The target is glutaminase (glsA) from Synechocystis sp.

Target sequence: MGIGVNSDPKVVHHQSIPKPNAMAIANYRAITTKQWQTWVEAARLQALNGKLPQYIPQLSLVDPGNFALDIGDQNGIIYEAGDTDLTFSLMSVVKPFLWLYILHHRGWQWAEQKVGDRPSHLPFNSVEQLEQDGGYPRNTMVNSGAICLAGHIPGATIEQRCENFLTWLNHTAQCQLWLDQELLASVHSLPNPRNLAIAHLLAAKGYVEDATLALETYNQLCCLSGCLKDLFKLGLMLQCPQPPLQPDTTARVKATMAKAGLYEMSEAFFRRTGFICKSGVSGLILACLPAPSPTIFACYSPPLNEEGNPVAPLALLEFLAEFTSRN

Starting nanobody, numbered sequentially along the chain: EVQLVESGGGLVQPGGSLRLSCAASGFTFSSYGMAWYRQAPGKGRELVAGIYSGGSTSYADSVKGRFTISRDNAKNTLYLQMNSLRPEDTAVYYCATSQWSEYGHKYDYWGQGTLVTVSS

Predicted structure:
């Protein structure tokens, strides 16, 4: 059935018209404002059990009650809630777009020599997983893959590399992202020995030329910031690519997100719901939802669960999944 | 069984103050975030204030600076101090929390509510 992603290599593949109720239920525009409001309030109650990340001081200081939600498609917003003017960093949500950038400019044949497309069974920042794999990163949604790809962005300096990526992304998605210098300073204020070890292992095994350059470019990309409208437009680019961006390229990015976009829970969640997601520790989930038309879910809520996924956005996706499966 | 019992509501003039209490039982109170919600006549239930399991607090914009959420873990009690009350604060106020069952399902628990009427 039309999930579009399969865990087996080369396996692609066999729906009747559902009875009238299933067609109507897949239509997110039919969900009432009252139902959306009920789900949002329930999700925010669950978020009270979440925690802000402590290892980046700037992120630990945000108002944990911050909340913003857009769901929509190429025809516009279906539902909007919270304070959509809030700004946030992309953090790990940048990783799908770094993958998109590399695939678009370098092609798959080059890219697969640098990074794999398989799920990780250890944490997203695991040095141990990278060691077990001989320095070849499992995928682009974990730190080793993202640091590796950041080391291959063209530019004479770290700043030029970040600017090249940022300018391309803003132009291609029609966003107004910026590099948050105060957040970058906060990132630099604490040691990150796991990421440093990852960068050195990549360099030692020949996957990047310069460990410091790769790591610092990655750090700057994670500090790219925007608002909910920017996040929605990033999702729209993945769901509705425009030339010169090829649909096969965005499809490959989404396939990696389905396998690895929610840390350890990625494959199980995708298998159960069909939702293709990427989370970020600032409190973001960006999701591509299956529907008669391509649908984007963009949500910001800072409190995280133990795996590092935002509690309220995940709860909302669970409500949506339950609603669509009943109908 | 989880139980939440609100008290302290009543009739008050604009500009006045009330303190709501929520007595909690049936779970490890200190391990969970707690919230106050309210529901005005003809409106949906809205989050007023939350206290997170880590101790941070958050407030709806409409009450920020006027309301203070707090908890006493020794007494298993959640509080809402409401100052500078306005007619728009008239609502039934609910204490709430979210828990996991032994089977991994999430359950939301609500008190019966306490009525606050701000009347000029």
């Amino acid at each position: 059935m039309g999930i579009g992603v399969n865990s087996d290599p080369k396996v692609v593949h066999h729906q009747s018209i559902p009875k009238p109720n299933a067609m109507a239920i897949a239509n997110y525009r039919a969900i009432t404002t009252k139902q959306w409001q009920t789900w949002v309030e329930a999700a925010r109650l669950q978020a009270l059990n979440g925690k802000l990340p402590q290892y980046i001081p700037q992120l630990s200081l945000v108002d944990p009650g911050n909340f913003a939600l857009d769901i929509g498609d190429q025809n516009g917003i279906i539902y909007e809630a919270g304070d959509t003017d809030l700004t946030f960093s992309l953090m790990s949500v940048v990783k799908p777009f770094l993958w998109l950038y590399i695939l678009h400019h370098r092609g798959w044949q080059w890219a697969e020599q640098k990074v794999g497309d398989r799920p990780s069974h250890l944490p997203f920042n695991s040095v141990e997983q990278l060691e077990q794999d001989g320095g070849y990163p499992r995928n682009t949604m974990v730190n080793s893959g993202a640091i590796c790809l950041a080391g291959h962005i063209p530019g004479a300096t770290i700043e030029q590399r970040c600017e090249n990526f940022l300018t391309w992304l803003n132009h291609t998605a029609q966003c107004q992202l910026w590099l948050d210098q105060e957040l970058l300073a906060s990132v630099h204020s604490l040691p990150n020995p796991r990421n440093l070890a990852i960068a050195h292992l990549l360099a030692a095994k020949g996957y990047v030329e310069d460990a410091t350059l790769a790591l610092e470019t990655y750090n700057q990309l994670c500090c790219l910031s925007g608002c909910l409208k920017d996040l929605f437009k990033l999702g729209l680019m993945l769901q509705c690519p425009q030339p010169p961006l090829q649909p096969d390229t965005t499809a490959r990015v989404k396939a990696t997100m389905a396998k690895a976009g929610l840390y350890e829970m990625s494959e199980a969640f995708f298998r159960r719901t069909g939702f293709i997601c990427k989370s970020g520790v600032s409190g973001l989930i960006l999701a591509c939802l299956p529907a008669p038309s391509p649908t984007i879910f963009a949500c910001y809520s800072p409190p995280l669960n133990e795996e590092g996924n935002p509690v309220a956005p995940l709860a909302l996706l669970e409500f949506l999944a339950e609603f669509t499966s009943r109908n | 069984e989880v139980q939440l019992v609100e008290s302290g509501g009543g009739l008050v003039q604009p500009g006045g103050s009330l303190r709501l209490s929520c007595a909690a039982s049936g779970f490890t109170f200190s391990s969970y975030g707690m919230a106050w919600y309210r529901q005005a006549p003809g409106k949906g239930r809205e989050l007023v204030a939350g206290i997170y399991s880590g101790g941070s607090t958050s407030y709806a914009d409409s009450v920020k600076g006027r309301f203070t959420i707090s908890r006493d873990n020794a007494k298993n009690t959640l509080y809402l101090q409401m100052n500078s009350l306005r007619p728009e604060d008239t609502a039934v106020y609910y204490c709430a929390t979210s828990q996991w069952s032994e089977y991994g399902h999430k359950y939301d628990y609500w008190g019966q509510g306490t009525l606050v009427t701000v009347s000029s």

All structures and binding outcomes here are predictions, with no experimental measurements behind them.

Q: What do p.Ser58Thr in CDR2 and p.Ser101Leu in CDR3 do to the starting nanobody?

A: They are expected to help, and both carry forward. Binder Ser58 only grazes target Asp63 and Gly65, whereas Thr58 hydrogen-bonds to Asp63 and rests against Gly65. Position 101 has no lasting contact either way. Meanwhile, binder Tyr37 loses its hydrogen bond to the target's Glu41 backbone, and binder Lys64 its salt bridge to Asp63. Neither mutation can be credited alone.

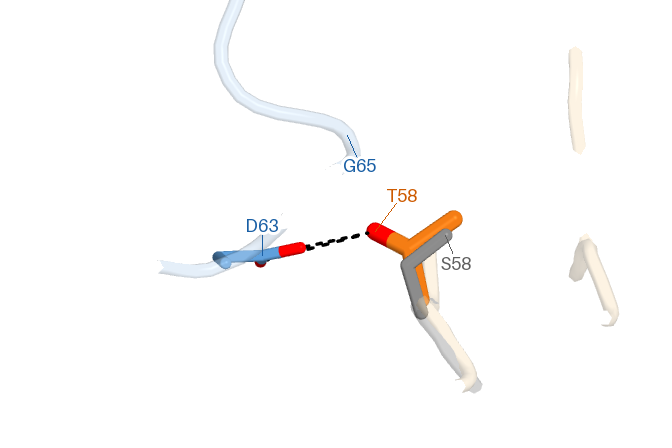
The p.Ser58Thr site, with the old side chain gray, the new one orange, and target Asp63 and Gly65 blue. Each close-up shows one of several predicted models, with close polar atoms joined by dashes; some don't hold up in repeat predictions, and the text doesn't count them.

Q: How do p.Gly33Ile, p.Tyr52Ile and p.His105Leu, one in each CDR, fare?

A: Predicted affinity falls sharply, and no reliable binding pose emerges. Beforehand, the binder's Gly33 backbone hydrogen-bonds to target Asn49, while binder Tyr52 nestles among target Ala47, Leu48, Pro64 and Pro303 and bonds to the Pro64 backbone. Binder His105 has no stable contact. Crowding at 33 and losing tyrosine's ring and hydroxyl are both plausible causes.

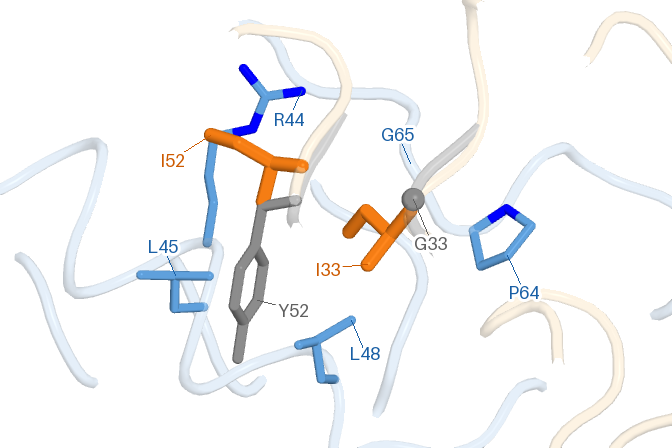
An overlay of p.Tyr52Ile and p.Gly33Ile, with target Leu45, Leu48 and Pro64.

Q: What if p.Gly33Ile comes with p.Ala96Val and p.His105Val in CDR3?

A: The predicted effect is strongly negative, again with an uncertain pose. Binder Ala96 originally sits against target Leu45, where branched valine may not fit. This round shares Ile33 and the loss of His105 with the previous one, so the cause stays open.

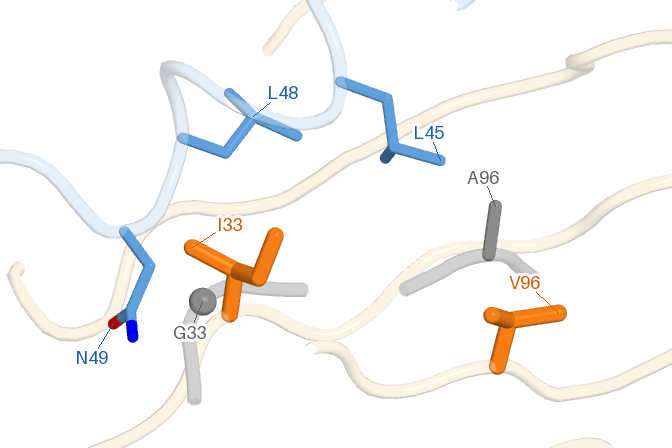
The p.Gly33Ile and p.Ala96Val sites, with target Leu45, Leu48 and Asn49.

Q: What follows from p.Thr58Ser together with p.Tyr107Thr and p.Asp108Leu in CDR3?

A: Predicted affinity rises slightly, making this the best design so far. Binder Asp108 touches only target Leu45; Leu108 also reaches Ala42, plausibly suiting this nonpolar helix face. Binder Ser58 keeps the bond to target Asp63, meets Pro64 and bonds to the Gly65 backbone. Position 107 remains unengaged. Elsewhere, binder Tyr37 and Ser53 gain contact with target Leu45 and Asn49 respectively, and the Lys64 salt bridge returns.

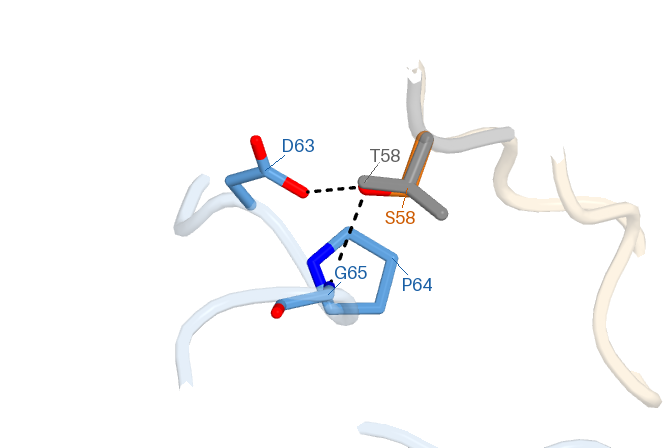
The p.Thr58Ser site, with target Asp63, Pro64 and Gly65.

Q: How does p.Ser56Arg in CDR2 do alongside the reversions p.Thr107Tyr and p.Leu108Asp?

A: The combination is expected to hurt badly, and the binder cannot be placed with confidence. Binder Ser56 only skims target Leu52 and Pro64, and long, charged arginine may be hard to accommodate beside those nonpolar residues. The reversions may also contribute.

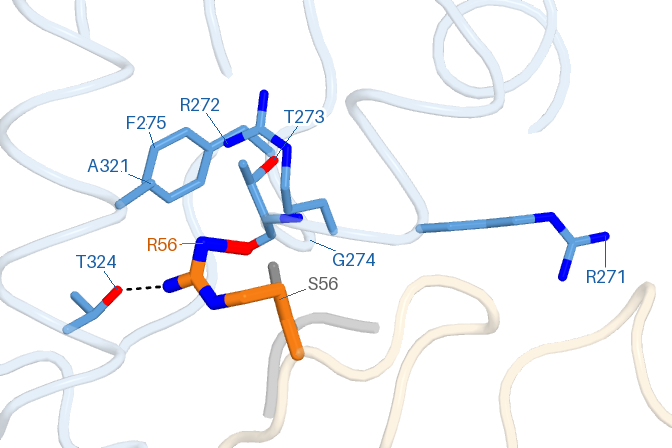
An overlay of p.Ser56Arg, with target Arg271, Arg272 and Phe275.

Q: And p.Gly50Thr in CDR2, again with p.Thr107Tyr and p.Leu108Asp?

A: The predicted effect is slightly negative. Binder Thr50 leans on target Leu48, which glycine hardly reaches, and binder Tyr52 gains a bond to the target's Gly65 backbone. However, position 108 loses target Ala42, and the recently gained Tyr37 and Ser53 contacts disappear. The losses may narrowly outweigh the gains.

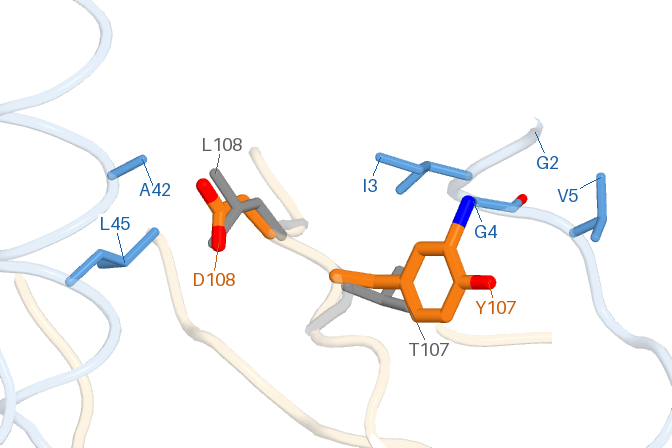
An overlay of p.Leu108Asp and p.Thr107Tyr, with target Ile3, Ala42 and Leu45.

Q: What about p.Ser58Tyr with p.Thr107Tyr and p.Leu108Asp?

A: Predicted affinity falls steeply, with no dependable pose. Serine and threonine at binder position 58 can both hydrogen-bond to target Asp63. Tyrosine holds its hydroxyl much farther out and may crowd that loop. The same reversions accompany only a small loss in the previous round, which casts suspicion on Tyr58 without isolating it.

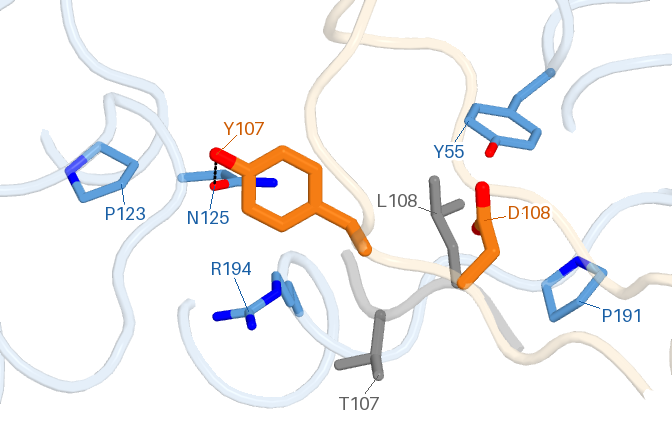
An overlay of p.Thr107Tyr and p.Leu108Asp, with target Tyr55, Pro123 and Arg194.

Q: What happens when p.Lys106Phe in CDR3 accompanies p.Thr107Tyr and p.Leu108Asp?

A: The predicted effect is positive, and all three mutations enter the best design so far. Binder Lys106 both touches and hydrogen-bonds to target Gln46; Phe106 keeps the contact without the bond. The pose shifts, and binder Asp108 now reaches target Ala42 as well as Leu45. A flat ring may cover glutamine better than flexible lysine does, though this round does not test that separately.

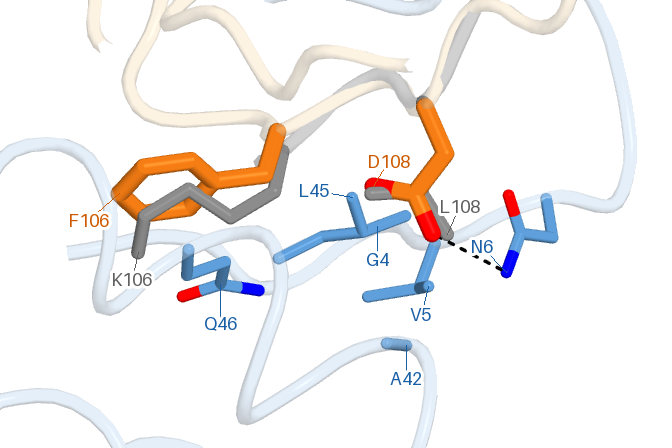
An overlay of p.Leu108Asp and p.Lys106Phe, with target Ala42, Leu45 and Gln46.

Q: What does p.Asp108Tyr do on its own?

A: Predicted affinity is essentially unchanged, so Asp108 stays. Beyond target Ala42 and Leu45, the tyrosine reaches Val11, His14 and Gln46, hydrogen-bonding to the last. Other contacts form, including some with target Ile3, but binder Ala96 loses target Leu45 and binder Ser98 loses target Gln46. The ring may simply trade existing contacts for new ones.

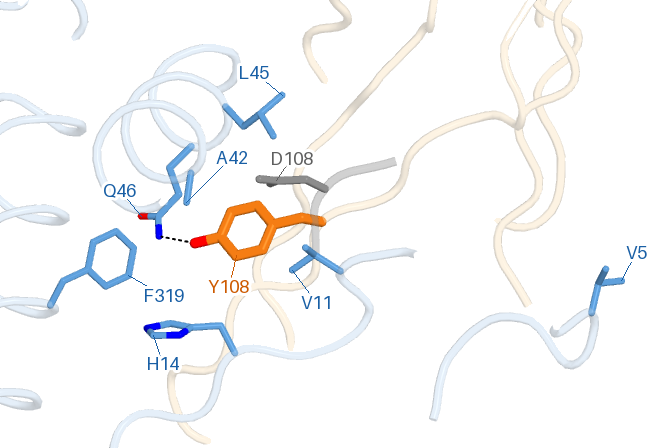
The p.Asp108Tyr site, with target Val11, His14, Ala42, Leu45 and Gln46.

Q: How does p.Gln99Thr in CDR3 fare?

A: The predicted effect is neutral, and the mutation is not kept. Neither side chain steadily engages the target. The pose moves, bringing binder Tyr32 and Trp100 against the target's N-terminus and bonding binder Tyr52 to the target's Gly65 backbone, without evident benefit.

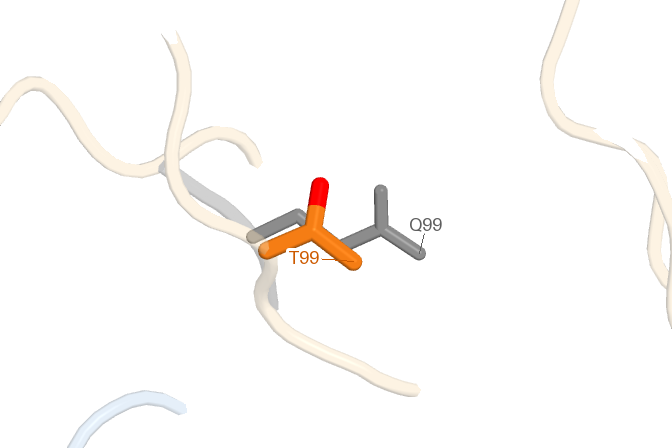
The p.Gln99Thr site, with no target residue close enough to draw.

Q: What comes of pairing p.Ser56Tyr with p.Phe106Lys?

A: The pair is expected to hurt greatly. Binder Tyr56 presses against target Leu52 and Pro64, and binder Lys106 regains its bond to target Gln46. But in the altered pose, binder Ser58 loses its bonds to target Asp63 and Gly65, and binder Ser53 no longer rests on target Asn49. Bulk at 56 may displace CDR2, and removing the ring at 106 may add to the cost.

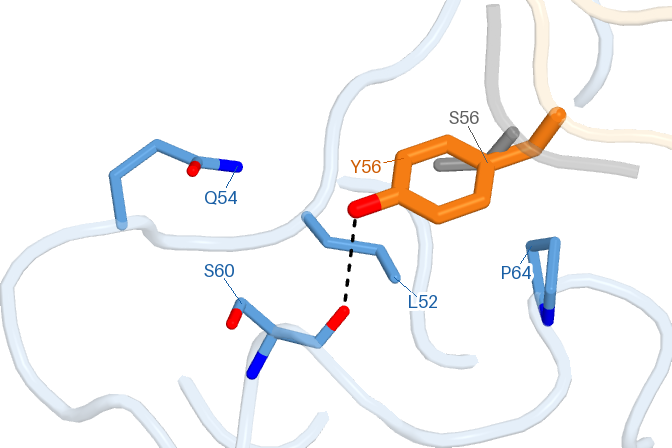
The p.Ser56Tyr site, with target Leu52, Gln54, Ser60 and Pro64.

Q: What is the effect of p.Tyr103Ser in CDR3?

A: Predicted affinity holds about level, and Tyr103 stays. Neither residue makes a lasting target contact. As the pose adjusts, binder Arg45 meets target Glu41 and binder Ser56 meets target Pro64, while binder Asp108 loses target Ala42.

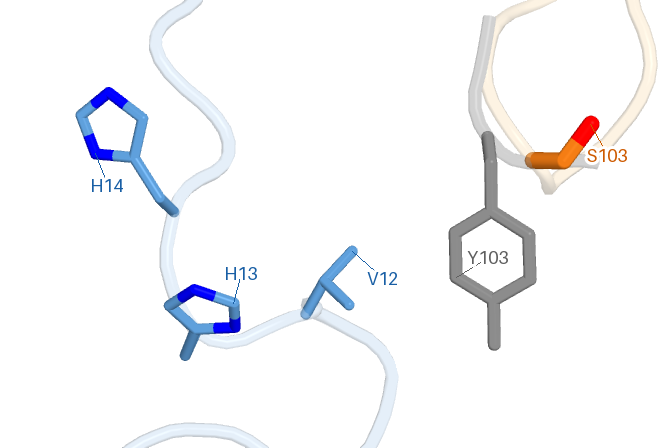
The p.Tyr103Ser site, with target Val12, His13 and His14.

Q: How do p.Phe106Trp and p.Asp108Gln do together?

A: Predicted affinity rises, and both join the best design so far. In a shifted pose, binder Trp106 lies against target Gln46 and hydrogen-bonds to it, while its backbone bonds to that of target Gly4. Tryptophan offers both a ring and a hydrogen-bond donor, perhaps combining the advantages of phenylalanine and lysine. Binder Gln108 keeps target Ala42 and Leu45, and may be easier to bury there than charged aspartate. Their separate contributions are unknown.

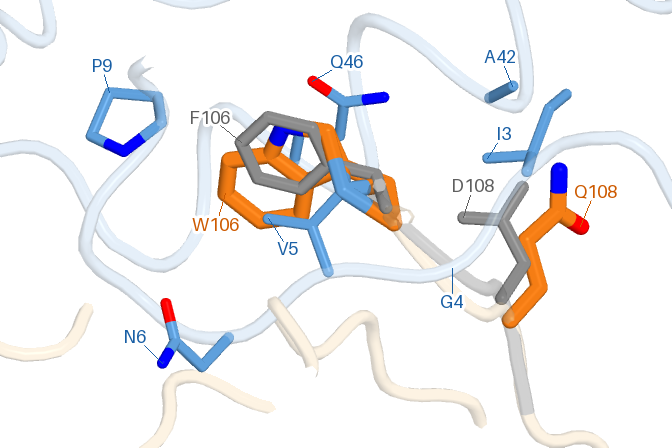
The p.Phe106Trp and p.Asp108Gln sites, with target Gly4, Ala42 and Gln46.

Q: What about p.Ser56Ile with p.Trp106Lys and p.Gln108Asp?

A: The predicted effect is negative. Binder Ile56 touches target Pro64, as serine already does. Binder Lys106 holds target Gln46 but lacks the backbone bond to Gly4, and binder Asp108 loses target Ala42. The pose changes and binder Tyr37 gains bonds to the target's Glu41 and Leu45 backbones, apparently too little to compensate.

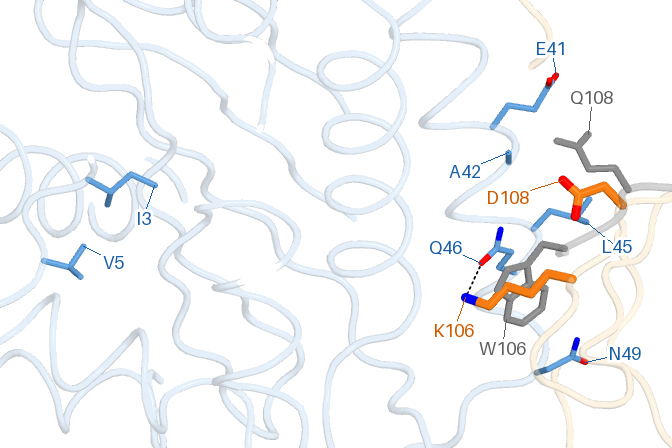
The p.Trp106Lys and p.Gln108Asp sites, with target Ala42, Leu45 and Gln46.

Q: And p.Tyr52Trp, also with p.Trp106Lys and p.Gln108Asp?

A: Predicted affinity falls a long way. Binder Trp52 keeps tyrosine's neighbors but bonds to the backbones of target Ala47 and Leu48 instead of Pro64. The binder shifts, losing its Ser53 backbone bond and Ala35 contact with target Leu48, and its Arg45 salt bridge with target Glu41. The reversions cost the same contacts as in the previous round, so the deeper fall may reflect the larger ring unsettling the fit around Leu48.

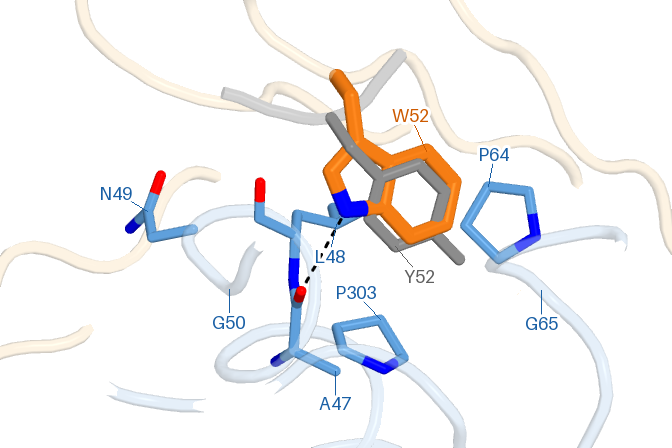
The p.Tyr52Trp site, with target Ala47, Leu48, Pro64 and Pro303.

Q: What do p.Leu101Asp, p.Glu102Ser and p.Gln108Asp do in CDR3?

A: They are expected to hurt. Binder position 101 stays unengaged, Ser102 newly brushes target Asn6, and binder Asp108 loses target Ala42. The pose moves, giving CDR3 new backbone bonds to the target's N-terminus but costing binder Tyr52 its bond to target Pro64. The contacts do not single out one mutation.

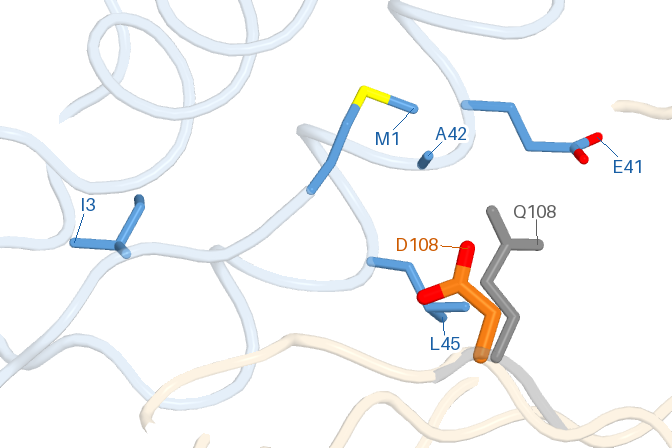
The p.Gln108Asp site, with target Glu41, Ala42 and Leu45.

Q: Which design comes out best overall?

A: It is the one carrying p.Ser101Leu, p.Lys106Trp and p.Asp108Gln relative to the start. Its predicted binding is far better than the starting nanobody's, and its interface is modelled with confidence.

Final sequence: EVQLVESGGGLVQPGGSLRLSCAASGFTFSSYGMAWYRQAPGKGRELVAGIYSGGSTSYADSVKGRFTISRDNAKNTLYLQMNSLRPEDTAVYYCATSQWLEYGHWYQYWGQGTLVTVSS

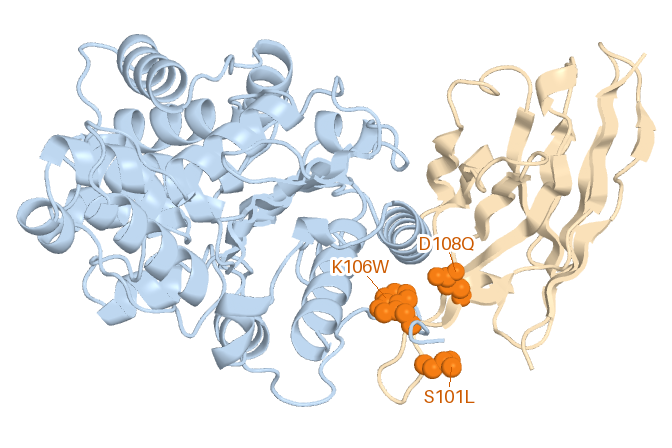
The final complex, with the target pale blue, the binder pale orange and the changed side chains as orange spheres.

Q: What does this target want from a binder?

A: The predictions favor covering the target helix from Glu41 to Asn49 and the loop from Asp63 to Gly65. Binder Tyr37, Ala96, Ser98, Gln108 and Trp110 surround target Leu45, largely through packing. Binder Gly33, Ser53 and Ser98 supply hydrogen bonds around target Leu48 and Asn49, and binder Arg45 and Lys64 pair with target Glu41 and Asp63.

In CDR2, they favor tyrosine at 52 to span helix and loop, a small residue at 56, and serine or threonine at 58. In CDR3, they favor an aromatic at 106 against target Gln46, most of all tryptophan paired with Gln108. Position 108 accepts varied side chains, and 99 and 103 tolerate the substitutions tried. No contact explains a role for Leu101.

The predictions argue against bulk at 33, 56 or 58 and against replacing Tyr52, although each of these comes only in combination with other mutations. Extra contacts appear to offer little when they displace existing ones.